Researcher: The target is small ribosomal subunit protein uS15 from Ureaplasma urealyticum serovar 10.

Target sequence: MAVSKQQKHDLTVKFGGSASNTGKTEVQVAILSAEIDSLTTHMIENKKDKASKRGLYKKVAQRKKLLSYLQRVDIERYRALIKELNLRG

Starting antibody Fv, with VH and VL each numbered sequentially: VH: EVKLVESGGGLVKPGGSLKLSCAASGFTFSNYLMSWVRQTPEKRLEWVVSITPKGNTHYLDSVKGRFTVSRDNARNILYLQMTSLRSEDTAMYFCARFNIYETEGPWGYDVWGAGTSVTVSS VL: DVLMTQTPLSLPVSLGDQASISCRSSQTVDESGILTTVDWFLQKPGQSPKLLIYKISNRASGVPDRFSGSGSGTDFTLKISRVEAEDLGVYYCFQWSPDSSTFGGGTKLEIK

Structure prediction before any mutation:
């Protein structure tokens, strides 16, 4: 269900270029995207779990804020990221 | 290669029963939400039933109580047991995989079988 | 349940034309696209439906960029910028939620 420490590490290396670059916008979006997949899977099995539903929507809102920021400051990084993560095409 | 192959369709009288099967290959079947979708002779598409990886089910209201979906994750087979069949159940029945993993490809019904035909007629 | 009203029922075109297909839902679709969504399918003659557009505007694998999806709220549109012979068939819009799903009535794209 939850995104593991190893998975977060691998995403940080992939999108950040090093395991220490956890603050890079692309890294945060990648980790949020994995977490959203995990929670969506949980919600399909547990549609009455309102706390998890709120958590899912919170993460989606956070990802949207980060993507809007990236789009505003660097459109080419934004385009590369949404293509790599299969977000909104 | 991801494949879904349906079988078990046929001609049956109203009130009768049929059991449809869908053999899955080329992917980790147990991780996916699976569905039966039917196409009527008028070419309308209807979602019929879904079953989650853990076995939770959701049915179209008009088939609830008459149809039972199940899955055999060890054999990679999806089933649809149909009973008390009516003429309006006449359709081509498709097996479909629903991908919910945004990071792994297209979200939604990304793989369909070719279908198996069910005719309910006197 | 959500009703999906699709127009037109038949859309005759010449090759190279633009085509536009509309779908209206009876309830507002969540714009975030998380637990509800709108997708588009193409069914060519003799084939099963194939996913064309998912989550309103995303092209499925291998779908040419002449296909685009858009919309929000209750109104959704599929556009084909230059129709090719391989695009002929029936298009269906589709609304998904975890416990129910609904297809539109279909639009047959055919040659004039």
């Amino acid at each position: 269900m939850a995104v593991s420490k190893q998975q977060k590490h691998d995403l940080t290396v992939k999108f950040g270029g090093s395991a220490s670059n956890t603050g890079k916008t692309e890294v945060q979006v990648a980790i949020l995207s994995a977490e959203i997949d995990s929670l969506t899977t949980h919600m399909i099995e547990n549609k009455k779990d309102k706390a998890s539903k709120r958590g899912l929507y919170k993460k989606v809102a956070q990802r949207k804020k980060l993507l809007s920021y990236l789009q505003r400051v660097d459109i080419e990084r934004y385009r590369a990221l949404i293509k790599e993560l299969n977000l909104r095409g | 290669e991801v494949k879904l192959v349906e079988s078990g369709g046929g001609l049956v009288k109203p009130g009768g029963s049929l059991k449809l099967s869908c053999a899955a290959s080329g992917f980790t079947f147990s991780n996916y939400l699976m569905s039966w979708v039917r196409q009527t002779p008028e070419k309308r598409l209807e979602w019929v039933v879904s079953i989650t990886p853990k076995g939770n089910t959701h049915y179209l209201d008009s088939v609830k109580g008459r149809f039972t979906v199940s899955r055999d994750n060890a054999r990679n087979i999806l089933y649809l047991q149909m009973t008390s069949l009516r003429s309006e159940d006449t359709a081509m029945y498709f097996c479909a995989r629903f991908n919910i993993y945004e990071t792994e490809g297209p979200w939604g019904y990304d793989v369909w079988g070719a279908g198996t035909s069910v005719t309910v007629s006197s | 349940d959500v009703l999906m009203t699709q127009t037109p029922l038949s859309l005759p075109v010449s090759l190279g034309d633009q085509a536009s297909i509309s779908c209206r839902s009876s309830q507002t679709v969540d714009e975030s696209g998380i637990l509800t969504t709108v997708d588009w399918f193409l069914q060519k003659p003799g084939q099963s439906p194939k996913l064309l557009i998912y989550k309103i505007s995303n092209r499925a694998s291998g779908v040419p960029d002449r296909f685009s999806g858009s919309g929000s709220g209750t109104d959704f549109t599929l556009k084909i910028s230059r129709v090719e012979a391989e695009d002929l068939g029936v298009y269906y819009c589709f609304q998904w939620s975890p416990d129910s799903s609904t297809f539109g009535g279909g639009t047959k794209l055919e040659i004039k």

Modeller: All structures and outcomes here are computed predictions, with no experimental check.

Researcher: What happens with VH p.Leu33Ile and VH p.Glu102Asp together?

Modeller: Predicted binding is much weaker, and no reliable pose emerges. VH Leu33 in CDR-H1 only grazes target Ile44, but VH Glu102 in CDR-H3 forms a salt bridge with target Arg63 and a backbone hydrogen bond to target Asp37. The shorter aspartate may not reach the arginine, though either mutation could be responsible.

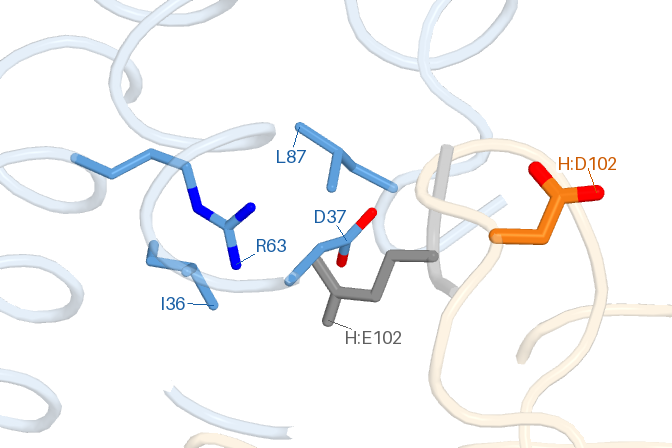
VH p.Glu102Asp is overlaid on the earlier pose, with the old side chain gray, the new one orange, and target residues including Asp37 and Arg63 blue. Here and below, any dashes link polar atoms that lie close in one sampled model; a bond that most other predictions lack is treated as absent in the text.

Researcher: And VH p.Lys54Arg, in CDR-H2?

Modeller: Predicted binding is essentially unchanged, so lysine stays. Both residues rest against target Glu45 and hydrogen-bond to it through their backbone, which an exchange of long, positive side chains can preserve.

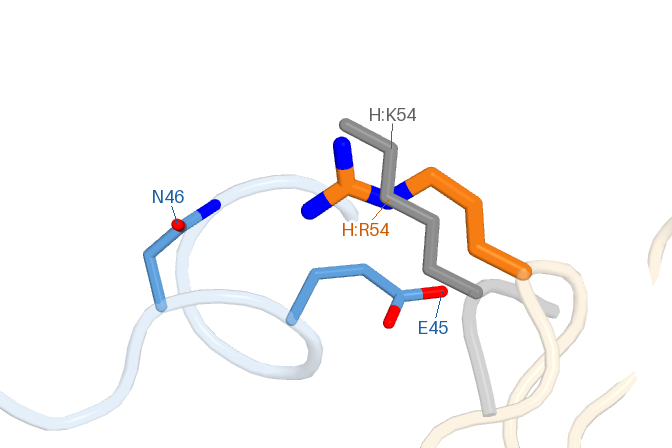
VH p.Lys54Arg is shown with target Glu45 and Asn46.

Researcher: How about VH p.Thr103Val with VL p.Leu35Asp?

Modeller: That candidate is predicted to bind far worse, with no dependable pose. Valine lacks the hydroxyl that lets VH Thr103 hydrogen-bond to target Asp37. VL Leu35, in CDR-L1, nestles among target Met43, Lys53, Leu56 and Tyr57, a largely nonpolar patch where burying aspartate should be costly. Their effects can't be separated.

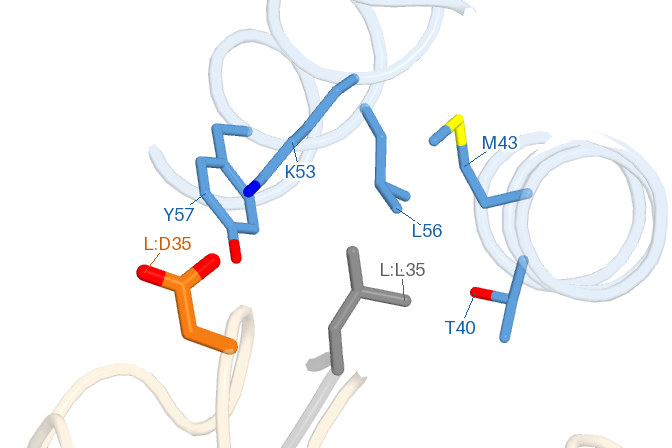
VL p.Leu35Asp is overlaid on the earlier pose beside target Met43, Lys53, Leu56 and Tyr57.

Researcher: What does VL p.Pro98Leu do?

Modeller: It is predicted to strengthen binding, and this candidate becomes the running best. The proline in CDR-L3 makes no consistent contact. Leucine lies against target Met43, Ile44 and Lys47, and its backbone hydrogen-bonds to that lysine. It probably helps by covering nonpolar surface that proline leaves unused.

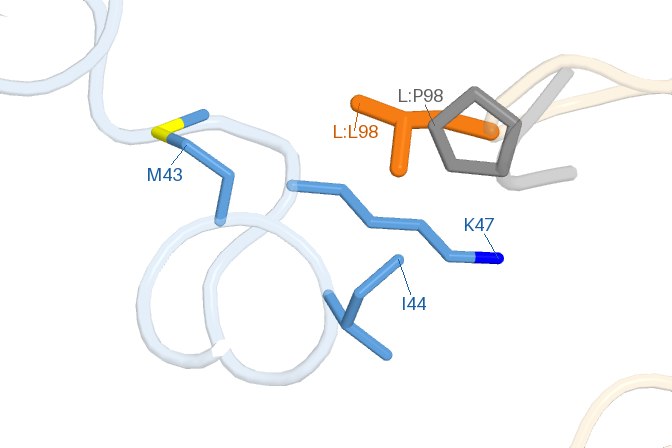
VL p.Pro98Leu is shown with target Met43, Ile44 and Lys47.

Researcher: With that in place, what about VH p.Ile100Pro?

Modeller: It comes out ahead in the prediction and joins the running best. Isoleucine touches target Thr40, Thr41 and Ile44, while proline keeps only Thr41 and Ile44, and VL Trp96 also leaves that isoleucine. However, VH Tyr101 now meets target Thr41, and VH Glu102 meets target Leu87. The ring may hold CDR-H3 in a shape that serves its neighbours.

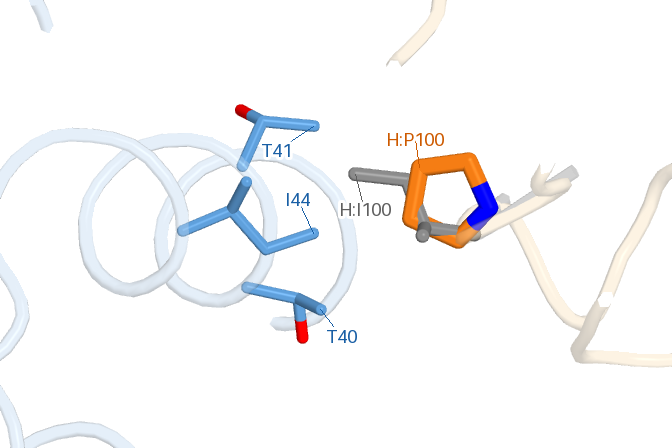
VH p.Ile100Pro is shown with target Thr40, Thr41 and Ile44.

Researcher: And VH p.Glu104Ile with VL p.Ser32Phe?

Modeller: Predicted binding is weaker than for the running best. VH position 104 only skims target Asn86 with either residue. VL Ser32 grazes target Tyr57, whereas phenylalanine reaches target Val60 and Ala61. Meanwhile, VH Glu102 loses a backbone hydrogen bond to target Asn86, which may outweigh the added nonpolar contact.

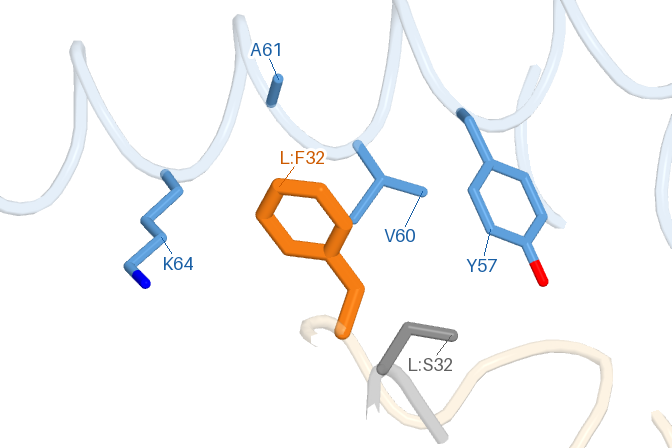
VL p.Ser32Phe is shown with target Tyr57, Val60, Ala61 and Lys64.

Researcher: How does VH p.Pro53Leu fare alongside VH p.Trp107Tyr?

Modeller: The pair is predicted to bind better, and both enter the running best. VH Pro53 scarcely meets target Glu45, but leucine, which has the backbone NH that proline lacks, hydrogen-bonds to it. VH Tyr107 settles against target Thr40, which tryptophan only brushes. CDR-L1 adjusts too: VL Asp30 and Leu35 gain contact with target Tyr57, and VL Ile34 trades target Leu56 and Val60 for Thr40. Neither mutation can take the credit alone.

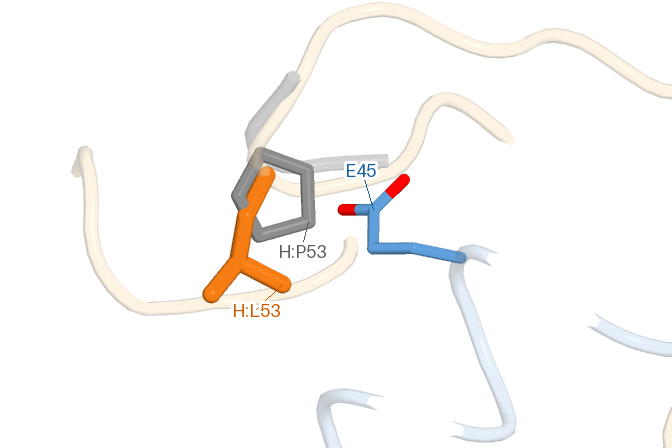
VH p.Pro53Leu is shown with target Glu45.

Researcher: What about VH p.Thr52Ser with VH p.Asn56Lys?

Modeller: They come out level in the prediction and aren't kept. Serine retains threonine's hydrogen bond to target Glu45 but loses its packing against target Ile44 and Glu45. Lysine bonds to that glutamate's backbone, whereas asparagine bonds to its side chain. VH Leu53 gains contact with target Thr41, perhaps compensating.

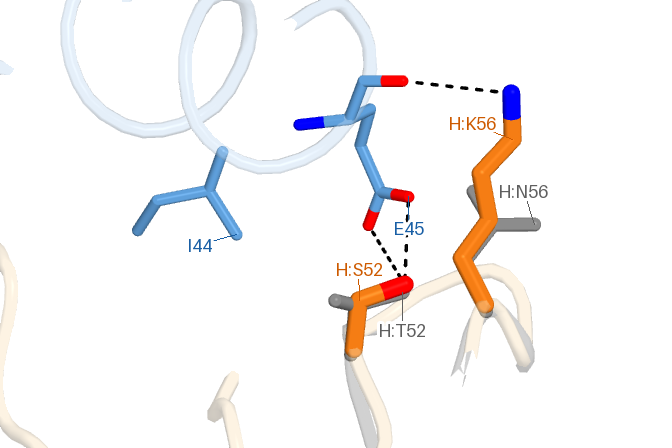
VH p.Thr52Ser and VH p.Asn56Lys are shown with target Ile44 and Glu45.

Researcher: And VH p.Gly105Val, in CDR-H3?

Modeller: It is predicted to weaken binding sharply. The glycine backbone hydrogen-bonds to target Asn86, whereas valine just leans on it. VH Glu102 also loses its bond to that asparagine, and VH Pro100 and Tyr101 leave target Thr41. The loop probably needs a shape that glycine allows and branched valine resists.

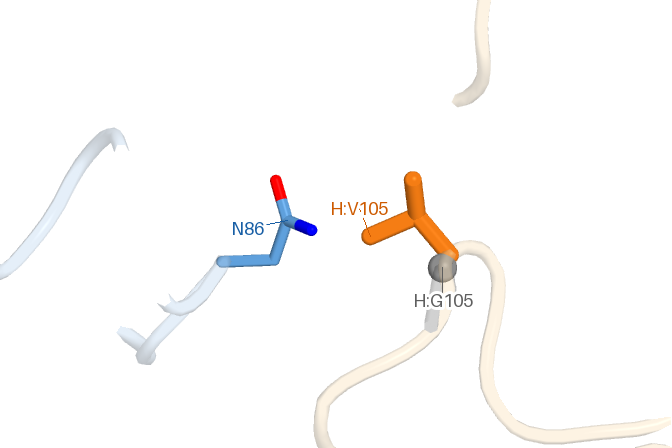
VH p.Gly105Val is shown with target Asn86.

Researcher: What does VH p.Asn56Ser do?

Modeller: Predicted binding hardly moves, so the running best stands. The shorter serine gives up the hydrogen bond to target Glu45, while VH Leu53 picks up target Thr41. That bond seems dispensable, perhaps because other CDR-H2 residues hold the same glutamate.

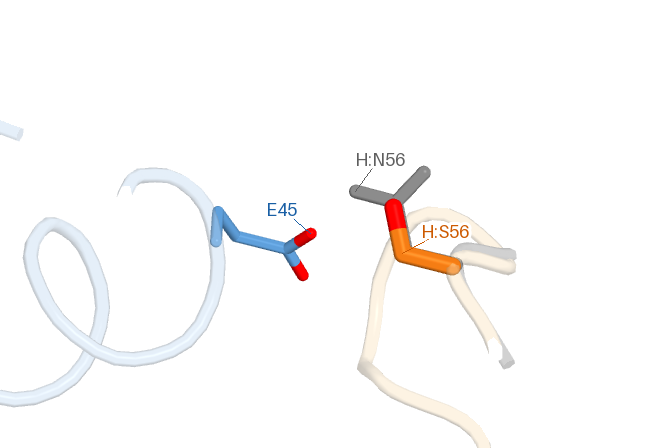
VH p.Asn56Ser is shown with target Glu45.

Researcher: How about VL p.Leu35Phe?

Modeller: It falls far behind in the prediction. Phenylalanine keeps leucine's partners, target Met43, Lys53, Leu56 and Tyr57, and adds Thr40, but VL Leu98 loses target Ile44. Those contacts hardly explain so large a drop, although the ring may be too bulky to seat well.

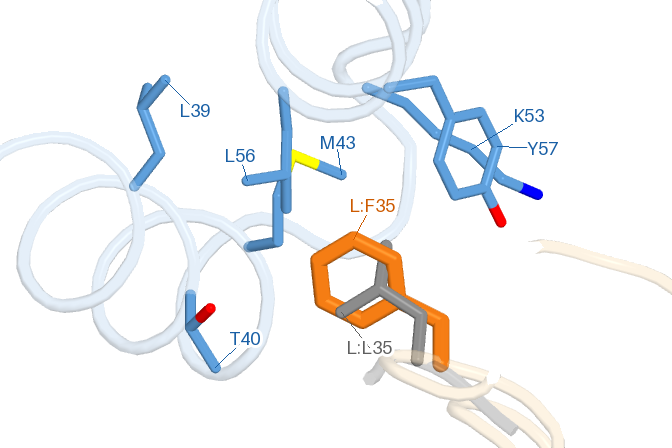
VL p.Leu35Phe is shown with target Thr40, Met43, Lys53, Leu56 and Tyr57.

Researcher: And VH p.Thr52Trp with VH p.Pro100Thr?

Modeller: Predicted binding is far weaker. Tryptophan still covers target Ile44 and Glu45, but swaps threonine's hydrogen bond to Glu45 for one to the Ile44 backbone. VH Asn56 loses its bond to that glutamate too. VH position 100 moves from target Thr41 to Ile44, and VH Tyr101 also leaves that threonine. Crowding in CDR-H2, a looser CDR-H3, or both could be responsible.

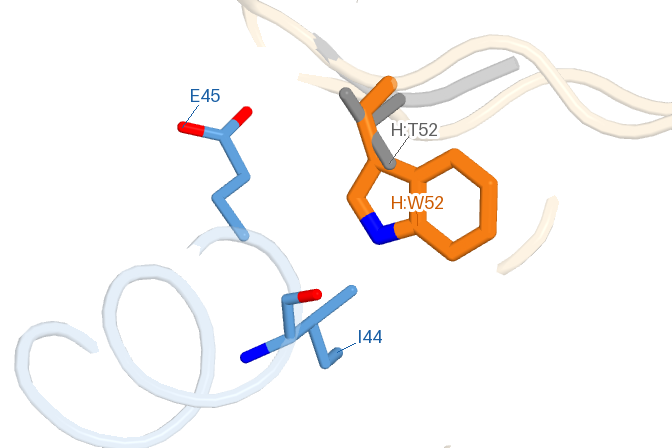
VH p.Thr52Trp is shown with target Ile44 and Glu45.

Researcher: What about VH p.Pro100Leu alone?

Modeller: This candidate is predicted to bind worse. Leucine touches target Thr40 and Ile44 in place of Thr41, while VH Tyr101 loses target Thr41 and VH Tyr107 loses target Thr40. That fits the idea that proline helps by positioning the surrounding loop.

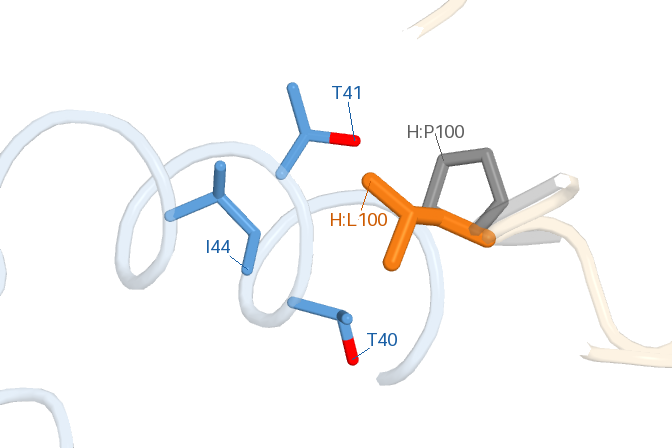
VH p.Pro100Leu is shown with target Thr40, Thr41 and Ile44.

Researcher: And VL p.Leu98Phe?

Modeller: The mutation is predicted to weaken binding. Phenylalanine retains target Ile44 but loses Met43 and Lys47, including the backbone hydrogen bond. VL Trp96 comes away from target Ile44 as well. A flat, rigid ring apparently fits this spot less well than leucine.

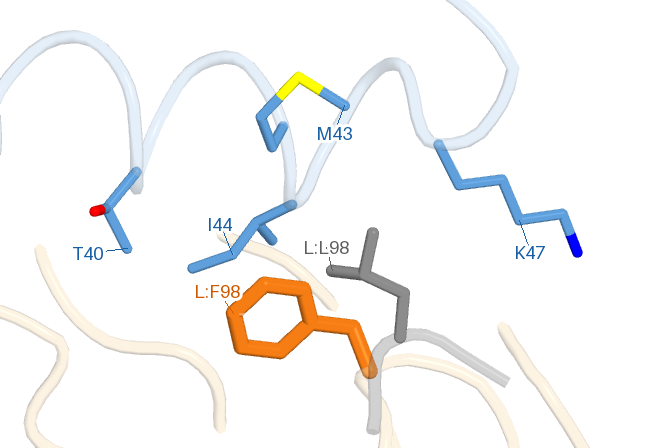
VL p.Leu98Phe is shown with target Met43, Ile44 and Lys47.

Researcher: How do VH p.Asn56Ala and VL p.Ile34Val fare together?

Modeller: They come out behind in the prediction. Alanine cannot keep asparagine's hydrogen bond to target Glu45. Valine keeps isoleucine's contact with target Thr40 and adds Leu56 and Val60. Since serine at VH position 56 loses the same bond with little effect, valine is a plausible suspect, but its contacts don't show why and it isn't tested alone.

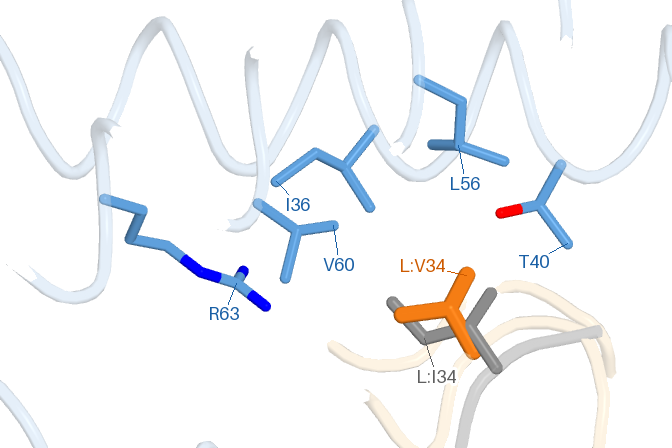
VL p.Ile34Val is shown with target Thr40, Leu56 and Val60.

Researcher: What about VH p.Thr103Lys with VL p.Ile34Leu?

Modeller: Predicted binding is weaker. VH Thr103 rests on target Ser33 and hydrogen-bonds to target Asp37. Lysine does neither and brings its positive charge near target Lys14. At VL position 34, leucine only brushes target Thr40 and nearby nonpolar residues, where isoleucine sits against that threonine. Both changes could contribute.

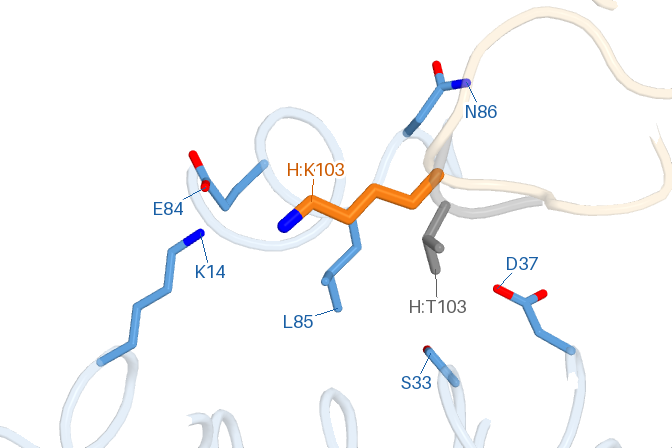
VH p.Thr103Lys is shown with target Lys14, Ser33 and Asp37.

Researcher: And VL p.Leu35Ile?

Modeller: It is predicted to bind much worse. Isoleucine keeps target Lys53, Leu56 and Tyr57 but loses Met43, and VH Tyr101 leaves target Asp37. Isoleucine matches leucine in size but branches nearer the backbone, so shape seems to matter here as well as nonpolar character.

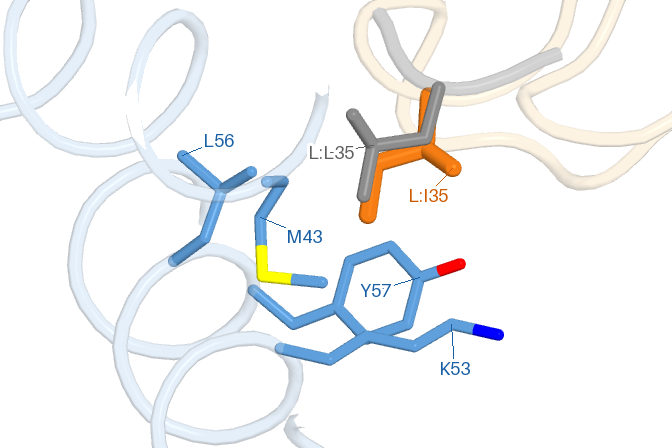
VL p.Leu35Ile is shown with target Met43, Lys53, Leu56 and Tyr57.

Researcher: Which design is best overall?

Modeller: The one carrying VH p.Pro53Leu, p.Ile100Pro and p.Trp107Tyr with VL p.Pro98Leu. It is predicted to bind far better than the starting antibody, and its interface is modelled with confidence.

Its sequence is: VH: EVKLVESGGGLVKPGGSLKLSCAASGFTFSNYLMSWVRQTPEKRLEWVVSITLKGNTHYLDSVKGRFTVSRDNARNILYLQMTSLRSEDTAMYFCARFNPYETEGPYGYDVWGAGTSVTVSS VL: DVLMTQTPLSLPVSLGDQASISCRSSQTVDESGILTTVDWFLQKPGQSPKLLIYKISNRASGVPDRFSGSGSGTDFTLKISRVEAEDLGVYYCFQWSLDSSTFGGGTKLEIK

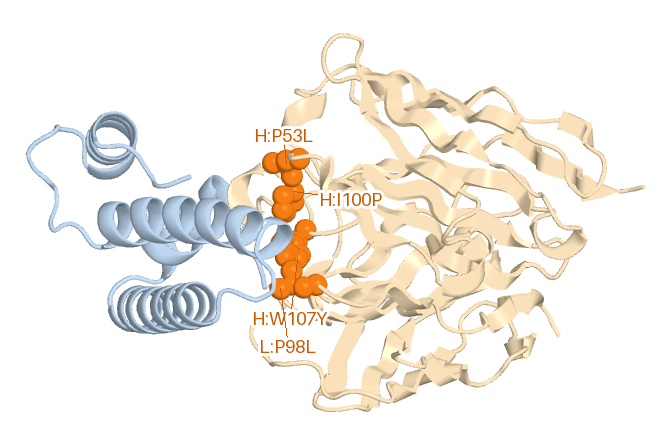
The whole final complex shows the target in pale blue, the binder in pale orange, and side chains that differ from the start as orange spheres.

Researcher: So what does this target want from a binder?

Modeller: The predictions favor well-fitted aliphatic side chains on its helical surface: leucine at VL position 35 against target Met43, Lys53, Leu56 and Tyr57, and leucine at VL position 98 against target Met43, Ile44 and Lys47.

In CDR-H3, they favor VH Pro100, which seems to position its neighbours on target Thr40 and Thr41, and VH Gly105, whose backbone bonds to target Asn86. The best design also keeps VH Glu102 paired with target Arg63, VH Thr103 bonded to target Asp37 and VL Ile34 on target Thr40, though these are only changed alongside other mutations.

Target Glu45 is held by a small hydroxyl side chain at VH position 52 and by the backbone at VH positions 53 and 54. Arginine is tolerated at VH position 54, and serine at VH position 56.

The predictions argue against phenylalanine at either VL leucine, isoleucine at VL position 35, leucine at VH position 100 and valine at VH position 105. Less certainly, they discourage burying a charge at VL position 35 or placing lysine near target Lys14. Throughout, a snug fit that preserves neighbouring contacts tends to be favored over added bulk.